# Recognition of a Putative Zinc-Finger Protein by a Nanobody

The target was a putative zinc-finger domain-containing protein from Actinomycetota, or possibly a single domain of it. The site lay mostly on helices, where charged side chains mingled with nonpolar ones.

Target sequence: MTSFADDPCAKCEELLQPFLDRELNDAERVEAEAHLSLCSYCRKRYRFEEHLRRFVRQAVVEEMAPELKARLAALRTPLF

Starting nanobody, 122 residues: QVQLQESGGGLVQAGGSLRLSCAASGTDFDIDTMGWYRQAPGKERELVAGITFVGITNYADSVKGRFTISRDNAKNTVYLQMNSLKPEDTAVYYCAVADIGDYGDEDGVLYWGQGTQVTVSS

This is the structural model for those sequences.
């Protein structure tokens, strides 16, 4: 699981997705945040991924206001 | 919608103490840094203190040893205990939610509060 234990940035990268998914345990969370306080490269990686997630969520919501009804209706009824 | 509500500002004599509170709502803040910035008249806004979700803190040199930041994650609330206040601490204090791992000098703030006035008289 920690094949990059002697490479903190590689380990921090490995933890990125579980961190953003809120799946890290307390020890992993503390370790990741400690590294993020020291490493601007890993901070930028984490921030980019979180901002991308937020952007995608926002785009889906805005697109979904008119198209969600059509797509949900298509899933529950025969295609047009 | 993210909202930040500051409280606890006011007028205090030099050497006094104040405790600021900021309650955050509208989303989860479990990966963001929370903190306090201040802006004195005619000056740029500066970091006072920040705290991560797990409690890693950062302070401006001018307030180290006098101010203490703390965080109640269950309430999404950050506190700033200000002791040994000086007239130069007079400013509008802004609650802030900042990006992952923000320590003031390296990042932008995501959300700002409206600010609370702190005035320290000599």

Every structure and binding outcome here was computed, and none was measured. Residues are numbered sequentially along each chain, not by an antibody scheme, and CDR1 to CDR3 are the binder's recognition loops. In each trial, a script made substitutions in the best design so far, called the parent.

## The three loops and the helical surface

In trial 1, I31L/V54S/D99E/L110D made the binder far superior in predicted binding to the starting design, which had no reliable placement on the target. Binder Leu31 lay against target Phe19 and Arg22, while Ser54 hydrogen-bonded to target Glu33 through backbone and side chain. Binder Glu99 and Asp110 formed salt bridges with target Arg54 and Arg47, respectively, although Glu99 also approached the like-charged Glu50. These complementary pairings plausibly defined the binding mode, but none was tested separately. The variant became the parent.

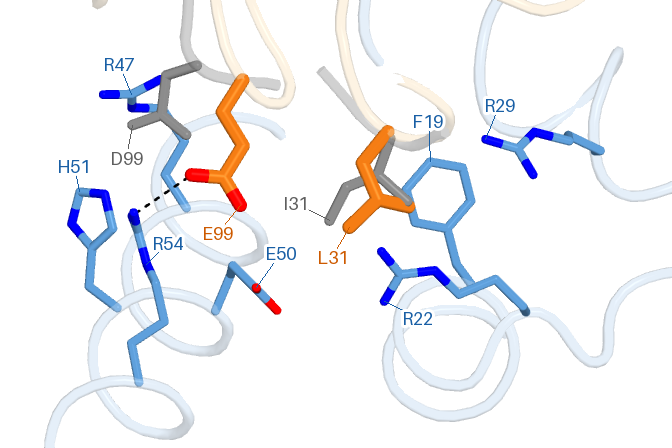
I31L and D99E, with old side chains in gray and new ones in orange, beside target Phe19, Arg22, Arg29, Arg47, Glu50, His51 and Arg54 in blue. These views use one predicted model apiece and draw its polar contacts as dashes; the text counts only contacts that most of the models share.

Compared with this parent, the F53S/S54A/D102Y/G108D variant of trial 2 ranked far lower for predicted binding. No dependable complex emerged. Binder Phe53 had rested on target Arg29, and the Gly108 backbone had bonded to target Arg47. Alanine also removed the Ser54 hydroxyl that engaged target Glu33, one of several possible causes.

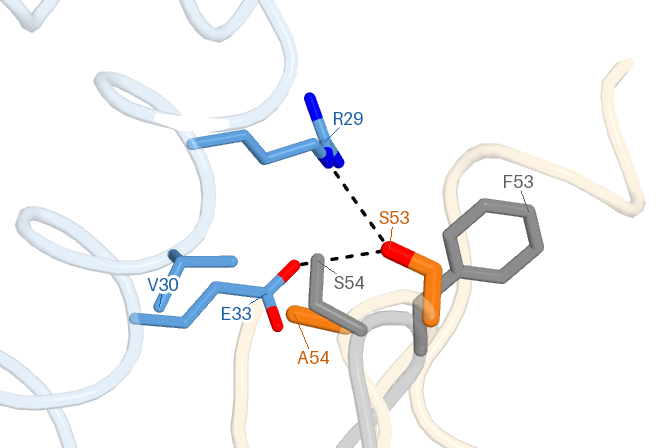
S54A and F53S beside target Arg29, Val30 and Glu33.

Trial 3 produced F53S/G55R/D110S, a variant expected to bind far worse. Its position on the target was uncertain. Serine could not preserve the salt bridge from binder Asp110 to target Arg47, and arginine added bulk where Gly55 had grazed target Glu33. Trials 2 and 3 shared F53S, but neither isolated it.

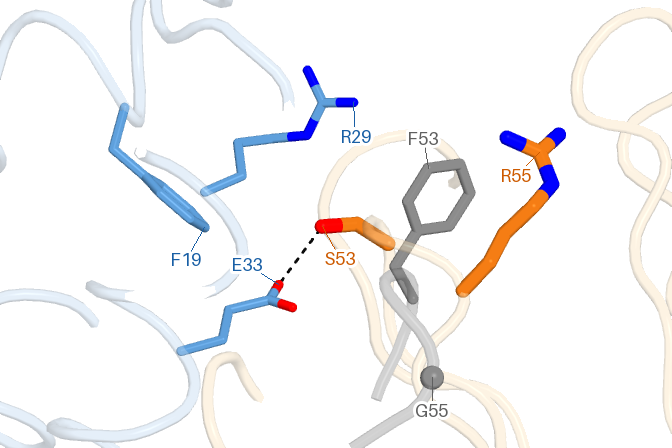
F53S and G55R near target Phe19, Arg29 and Glu33.

The computed effect of T52R/I56L/D102F on affinity, in trial 4, was severely detrimental. In the parent, Thr52 hydrogen-bonded to target Glu33, and Ile56 covered target Val30, Glu33 and Ala34. The variant had no convincing binding mode, perhaps because this closely fitted patch had been reshaped.

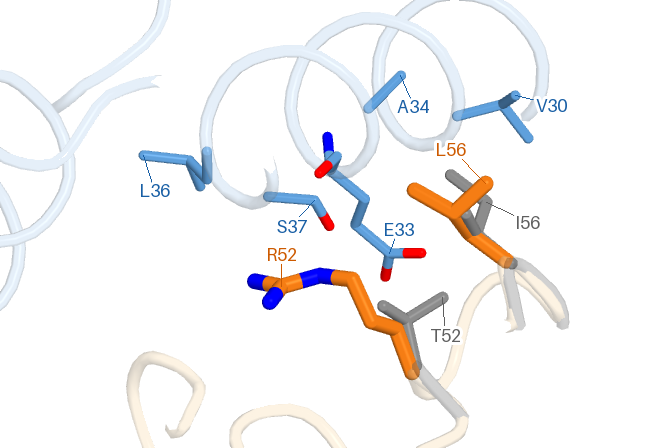
I56L and T52R, superimposed on the parent's pose, with target Val30, Glu33, Ala34, Leu36 and Ser37.

In trial 5, T27E/I100P/Y103L made the binder superior to the parent in modelled binding. Binder Glu27 formed a salt bridge with target Arg54, and Leu103 met target Ser37, where neither predecessor had held a steady contact. Ile100 had lain against target Tyr46, Arg47 and Glu50, whereas Pro100 met Phe19, an aromatic partner well suited to a proline ring. Binder Glu99 gave up its bridge to Arg54, while CDR2 gained hydrogen bonds to target Arg29 and Glu33. The three substitutions were carried forward together.

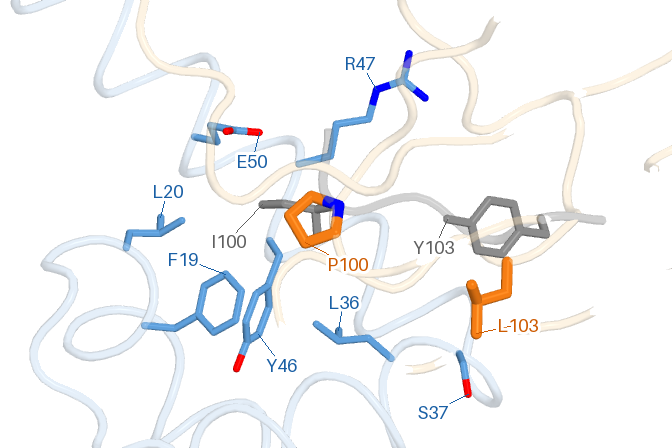
I100P and Y103L among target Phe19, Leu20, Leu36, Ser37, Tyr46, Arg47 and Glu50.

## Contacts of CDR1 and CDR2

Set against the new parent, L31F/F53Y/S54A/D105P ranked far lower for computed binding in trial 6. Binder Phe31 contacted target Arg22 and Arg29, abandoning the nonpolar Phe19 and Leu20 that leucine had covered. Ala54 kept the backbone bond to target Glu33 but lacked serine's side-chain bonds. Pro105 removed a salt bridge to target Arg43, and binder Asp28 replaced Glu27 at target Arg54. Both nonpolar and polar losses may have contributed.

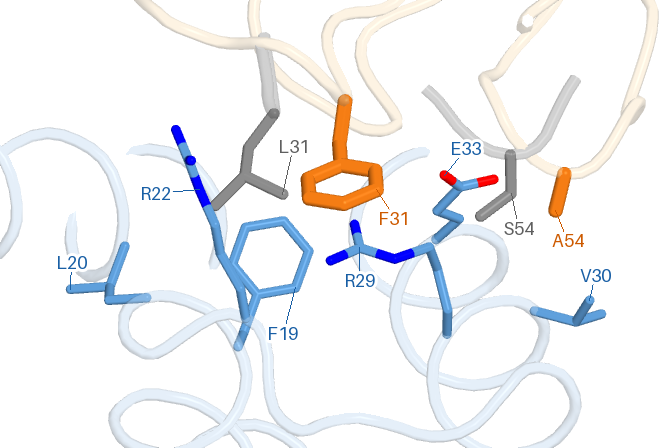
L31F and S54A with target Phe19, Leu20, Arg22, Arg29, Val30 and Glu33.

The E27D variant of trial 7 was predicted to bind about as well as the parent, which was retained. Aspartate, shorter by a methylene group, no longer held target Arg54. That salt bridge therefore appeared dispensable.

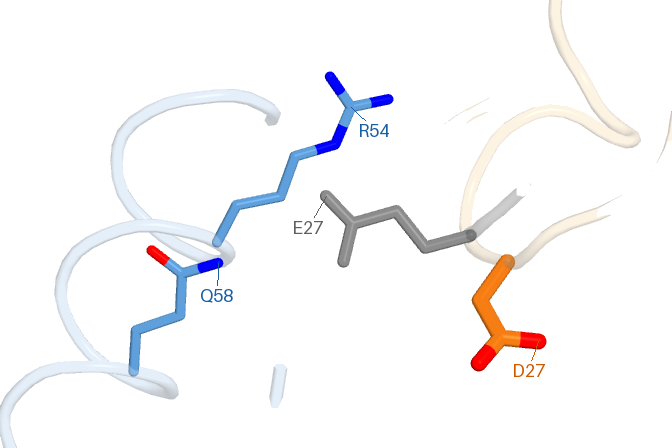
E27D near target Arg54 and Gln58.

In trial 8, the expected effect of S54N/I56L/D102T on affinity was strongly detrimental. The binder could no longer be placed reliably. Its Ser54 had hydrogen-bonded to target Arg29 and Glu33, and Ile56 had fitted against Glu33 and Ala34. The replacements at these positions preserved chemical class, so shape may have mattered, although a contribution from D102T could not be excluded.

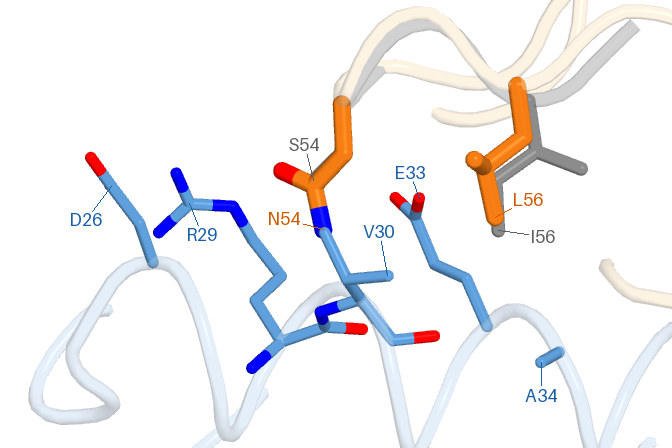
S54N and I56L, overlaid on the parent's pose, with target Asp26, Arg29, Val30, Glu33 and Ala34.

For predicted binding, D30G in trial 9 left the binder on par with the parent, and it was not adopted. Glycine only brushed target Arg22, with which Asp30 had formed a salt bridge. Binder Glu27 also lost target Arg54, and Leu31 lost target Leu20. Salt bridges can contribute little when water competes for the charges, which may explain the tolerance.

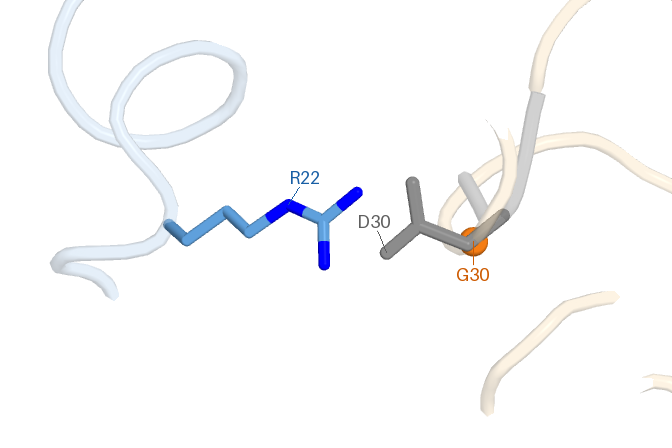
D30G beside target Arg22.

Benchmarked against the parent, the T52R variant of trial 10 ranked far lower for modelled binding. Binder Thr52 had both touched and hydrogen-bonded to target Glu33, and this substitution alone left the complex undefined. Arginine offered the complementary charge, but presumably could not present it in a geometry that suited this part of the helix.

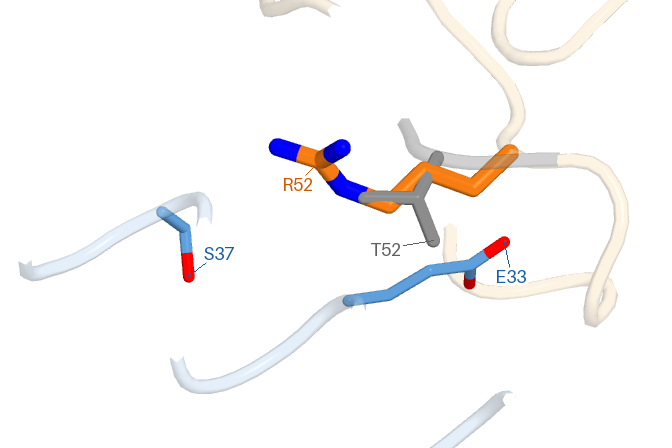
T52R beside target Glu33 and Ser37.

## CDR3, the basic helix and neighboring contacts

Trial 11 gave E99H, a variant expected to bind worse than the parent. Binder Glu99 had formed salt bridges with target Arg43 and Arg47. Histidine instead hydrogen-bonded to target Glu50 and Arg54, the binder shifted, and its Asp105 lost Arg43. The new bonds apparently did not compensate for the lost charge pairing.

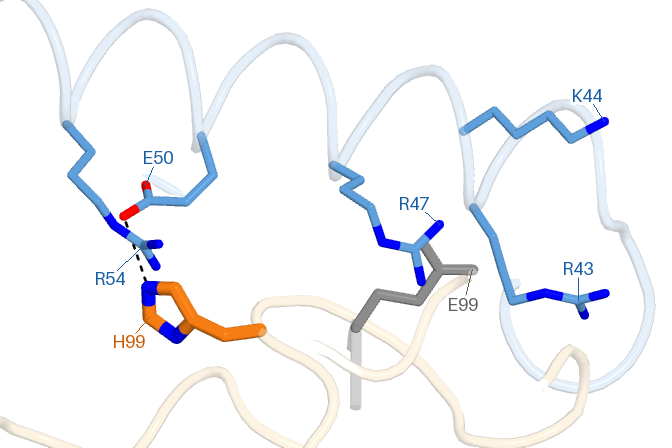
E99H among target Arg43, Lys44, Arg47, Glu50 and Arg54.

The effect of E27Y/L31F/S54A/D105R on predicted affinity, in trial 12, was highly detrimental. No trustworthy arrangement remained. The binder had lost acidic partners for target Arg54 and Arg43, the latter through a potentially repulsive charge reversal. As in trial 6, the leucine on target Phe19 and a hydroxyl at target Glu33 were also replaced, so the cause could not be localized.

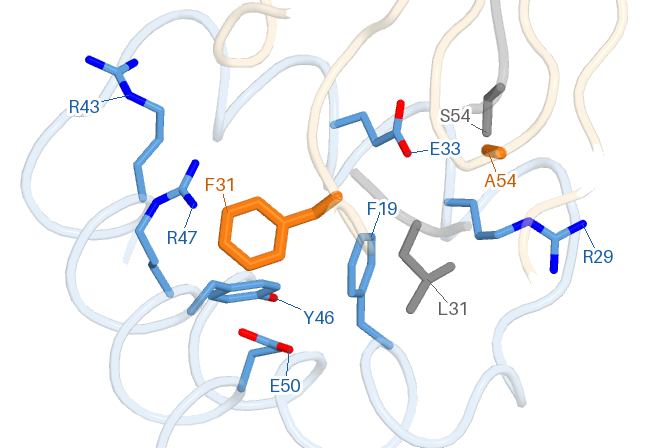
L31F and S54A with target Phe19, Arg29, Glu33, Arg43, Tyr46, Arg47 and Glu50.

In trial 13, D30E/D102L/G108R/D110I made the binder inferior to the parent in computed binding. Binder Arg108 brought positive charge close to target Arg43, while Ile110 and Glu30 lacked the former salt bridges to target Arg47 and Arg22. Leu102 gained packing and a backbone bond at target Ser37, seemingly too little to offset the poorer electrostatics.

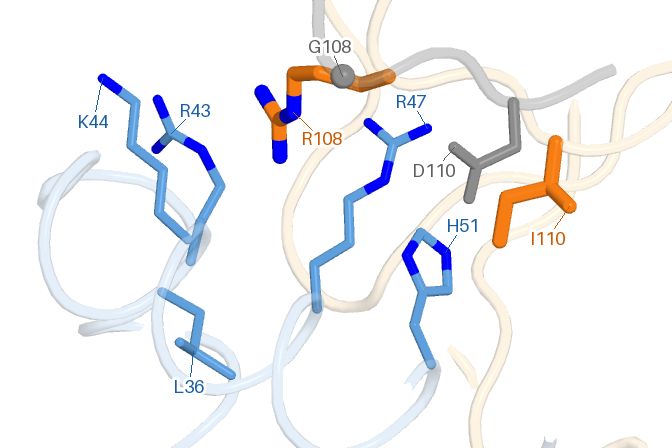
G108R and D110I near target Leu36, Arg43, Lys44, Arg47 and His51.

Relative to the parent, T52Y/F53V/E99M ranked about equally for predicted binding in trial 14 and was not kept. The binder shifted, with Met99 lying along target Arg47, Glu50, His51 and Arg54. Tyr52 rested on target Glu33 and Ser37 without threonine's hydrogen bond, and Val53 only skimmed target Arg29, which gained a salt bridge from binder Asp32. New contacts apparently balanced those lost. Thus neither Thr52 nor Glu99 was indispensable in this combination, and bulk alone seemed not to explain T52R.

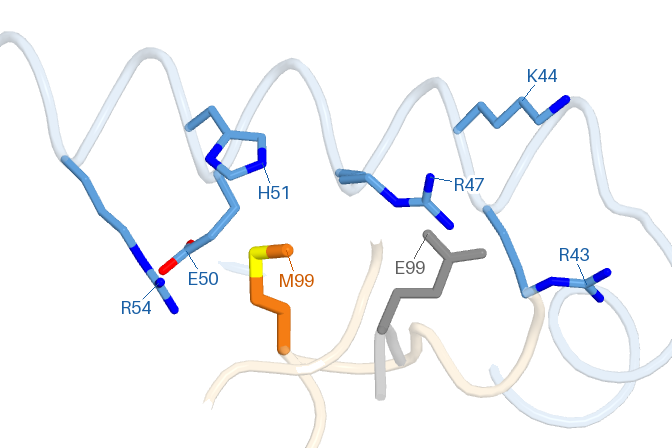
E99M among target Arg43, Lys44, Arg47, Glu50, His51 and Arg54.

With E99W, in trial 15, the nanobody was predicted to bind far worse. Tryptophan spread across target Phe19, Leu20, Tyr46, Arg47 and Glu50 but sacrificed glutamate's salt bridges. The binder moved, separating its Leu31 from target Leu20 and breaking the bond from Ser54 to target Arg29. Broad local packing probably came at the expense of the overall fit.

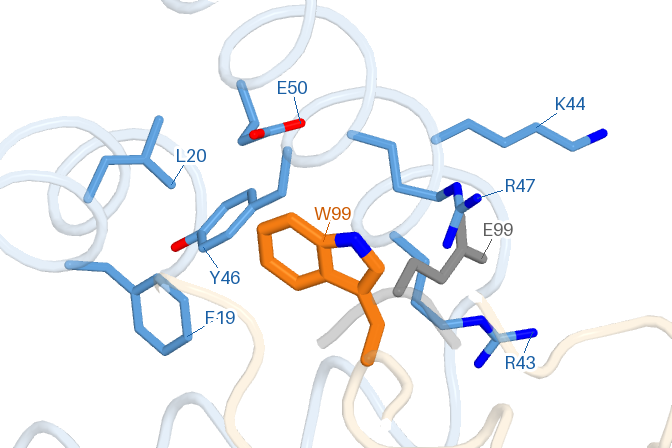
E99W with target Phe19, Leu20, Arg43, Lys44, Tyr46, Arg47 and Glu50.

In trial 16, E27A/G101H/D107Y had a strongly detrimental effect on modelled affinity. Where glycine had made only glancing contact, binder His101 met target Leu36 and hydrogen-bonded to Ser37. However, Ala27 lost target Arg54, Tyr107 lost the backbone bond to target Arg47, and CDR2 lost bonds to target Arg29 and Glu33. Since the Glu27 bridge had seemed dispensable, the CDR3 substitutions were the likelier causes.

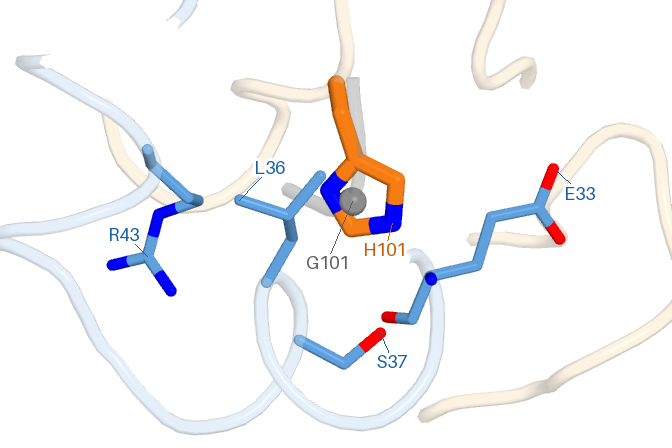
G101H beside target Glu33, Leu36, Ser37 and Arg43.

## Target Glu33 and its surroundings

In trial 17, F53S made the binder superior to the parent in predicted binding. Phenylalanine had leaned on target Arg29. Serine retained the backbone bond to target Glu33 and added a side-chain bond, joining binder Thr52 and Ser54 around the carboxylate. Ser54 exchanged its bond to Arg29 for contact with target Val30, while binder Glu27 reached target Arg57 and Phe29 met Arg54.

Fuller hydrogen bonding of Glu33 was a plausible source of the gain. The losses in trials 2 and 3 thus probably reflected the accompanying substitutions or the earlier parent. F53S was carried forward.

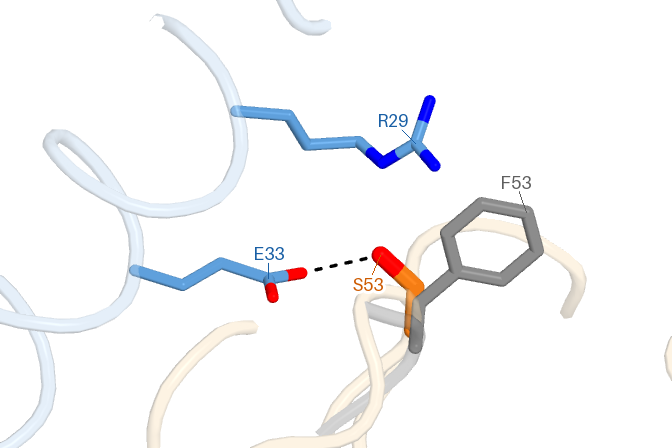
F53S beside target Arg29 and Glu33.

Against this parent, the S53T/S54T/E99D/G101R variant of trial 18 ranked far lower for computed binding. It had no well-defined placement. The threonines kept their hydroxyls but added branching beside target Glu33. Aspartate shortened the side chain that now bridged target Arg43, Lys44 and Arg47, and Arg101 introduced bulk and positive charge where glycine had approached Arg43. Any of these could have disturbed the fit.

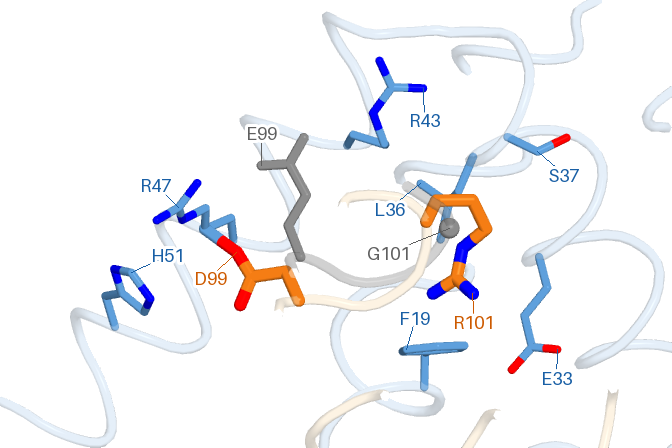
E99D and G101R with target Phe19, Glu33, Leu36, Ser37, Arg43, Arg47 and His51.

The L31W/S54K/G108V variant of trial 19 was expected to bind far worse. It yielded no credible complex. Each substitution enlarged a binder residue at the interface: Leu31 on target Phe19, Leu20 and Arg22, Ser54 at target Glu33, and Gly108 near target Lys44 and Arg47. Crowding and the missing hydroxyl were reasonable but unseparated explanations.

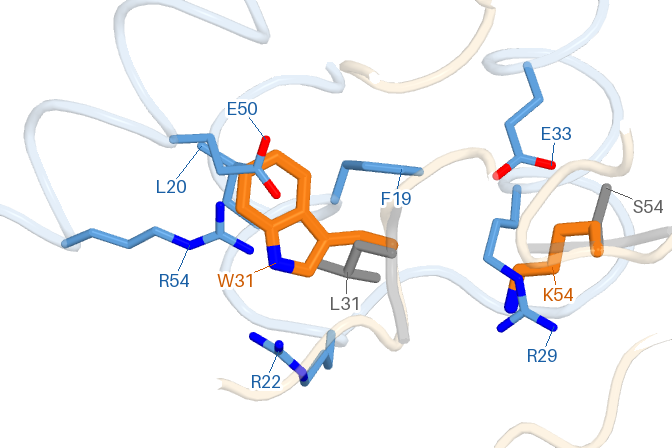
L31W and S54K, superimposed on the parent's pose, with target Phe19, Leu20, Arg22, Arg29, Glu33, Glu50 and Arg54.

## The interface as a whole

The best design came from trial 17 and ranked far above the start in predicted binding. It carried T27E/I31L/F53S/V54S/D99E/I100P/Y103L/L110D, and its interface was modelled with confidence.

Final sequence: QVQLQESGGGLVQAGGSLRLSCAASGEDFDLDTMGWYRQAPGKERELVAGITSSGITNYADSVKGRFTISRDNAKNTVYLQMNSLKPEDTAVYYCAVAEPGDLGDEDGVDYWGQGTQVTVSS

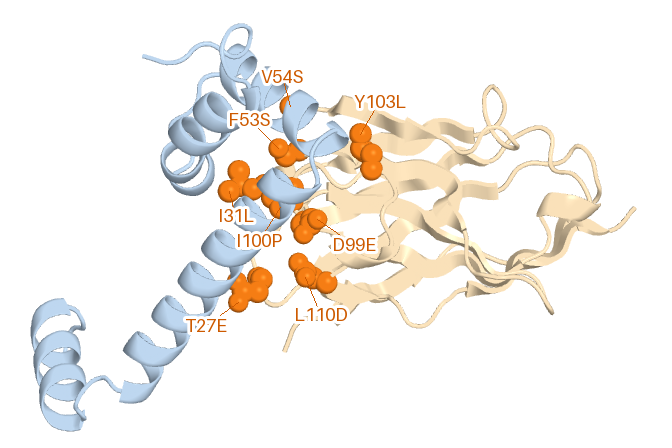
The final complex, with the target in pale blue, the binder in pale orange and side chains that differ from the start as orange spheres.

The predictions favored small hydroxyl side chains at binder positions 52 to 54, gathered around target Glu33, with Ile56 packed alongside. Ser53 was the only improvement demonstrated in isolation. They also favored moderately sized nonpolar residues, Leu31 and Pro100, against target Phe19.

Along the target's basic helix, the preferred partners were acidic: binder Glu99 at Arg43, Lys44 and Arg47, Asp105 at Arg43, and Asp110 at Arg47, supported by the Asp107 backbone. CDR1 acids engaged target Arg22, Arg54 and Arg57, although the bridges from binder positions 27 and 30 appeared expendable when tested.

The predictions disfavored arginine at binder position 52 and histidine or tryptophan at 99. Less directly, from combined substitutions, they argued against aromatic residues at 31, replacement of Ser54, enlargement of Gly101 or Gly108, and added positive charge in CDR3 facing the target's arginines.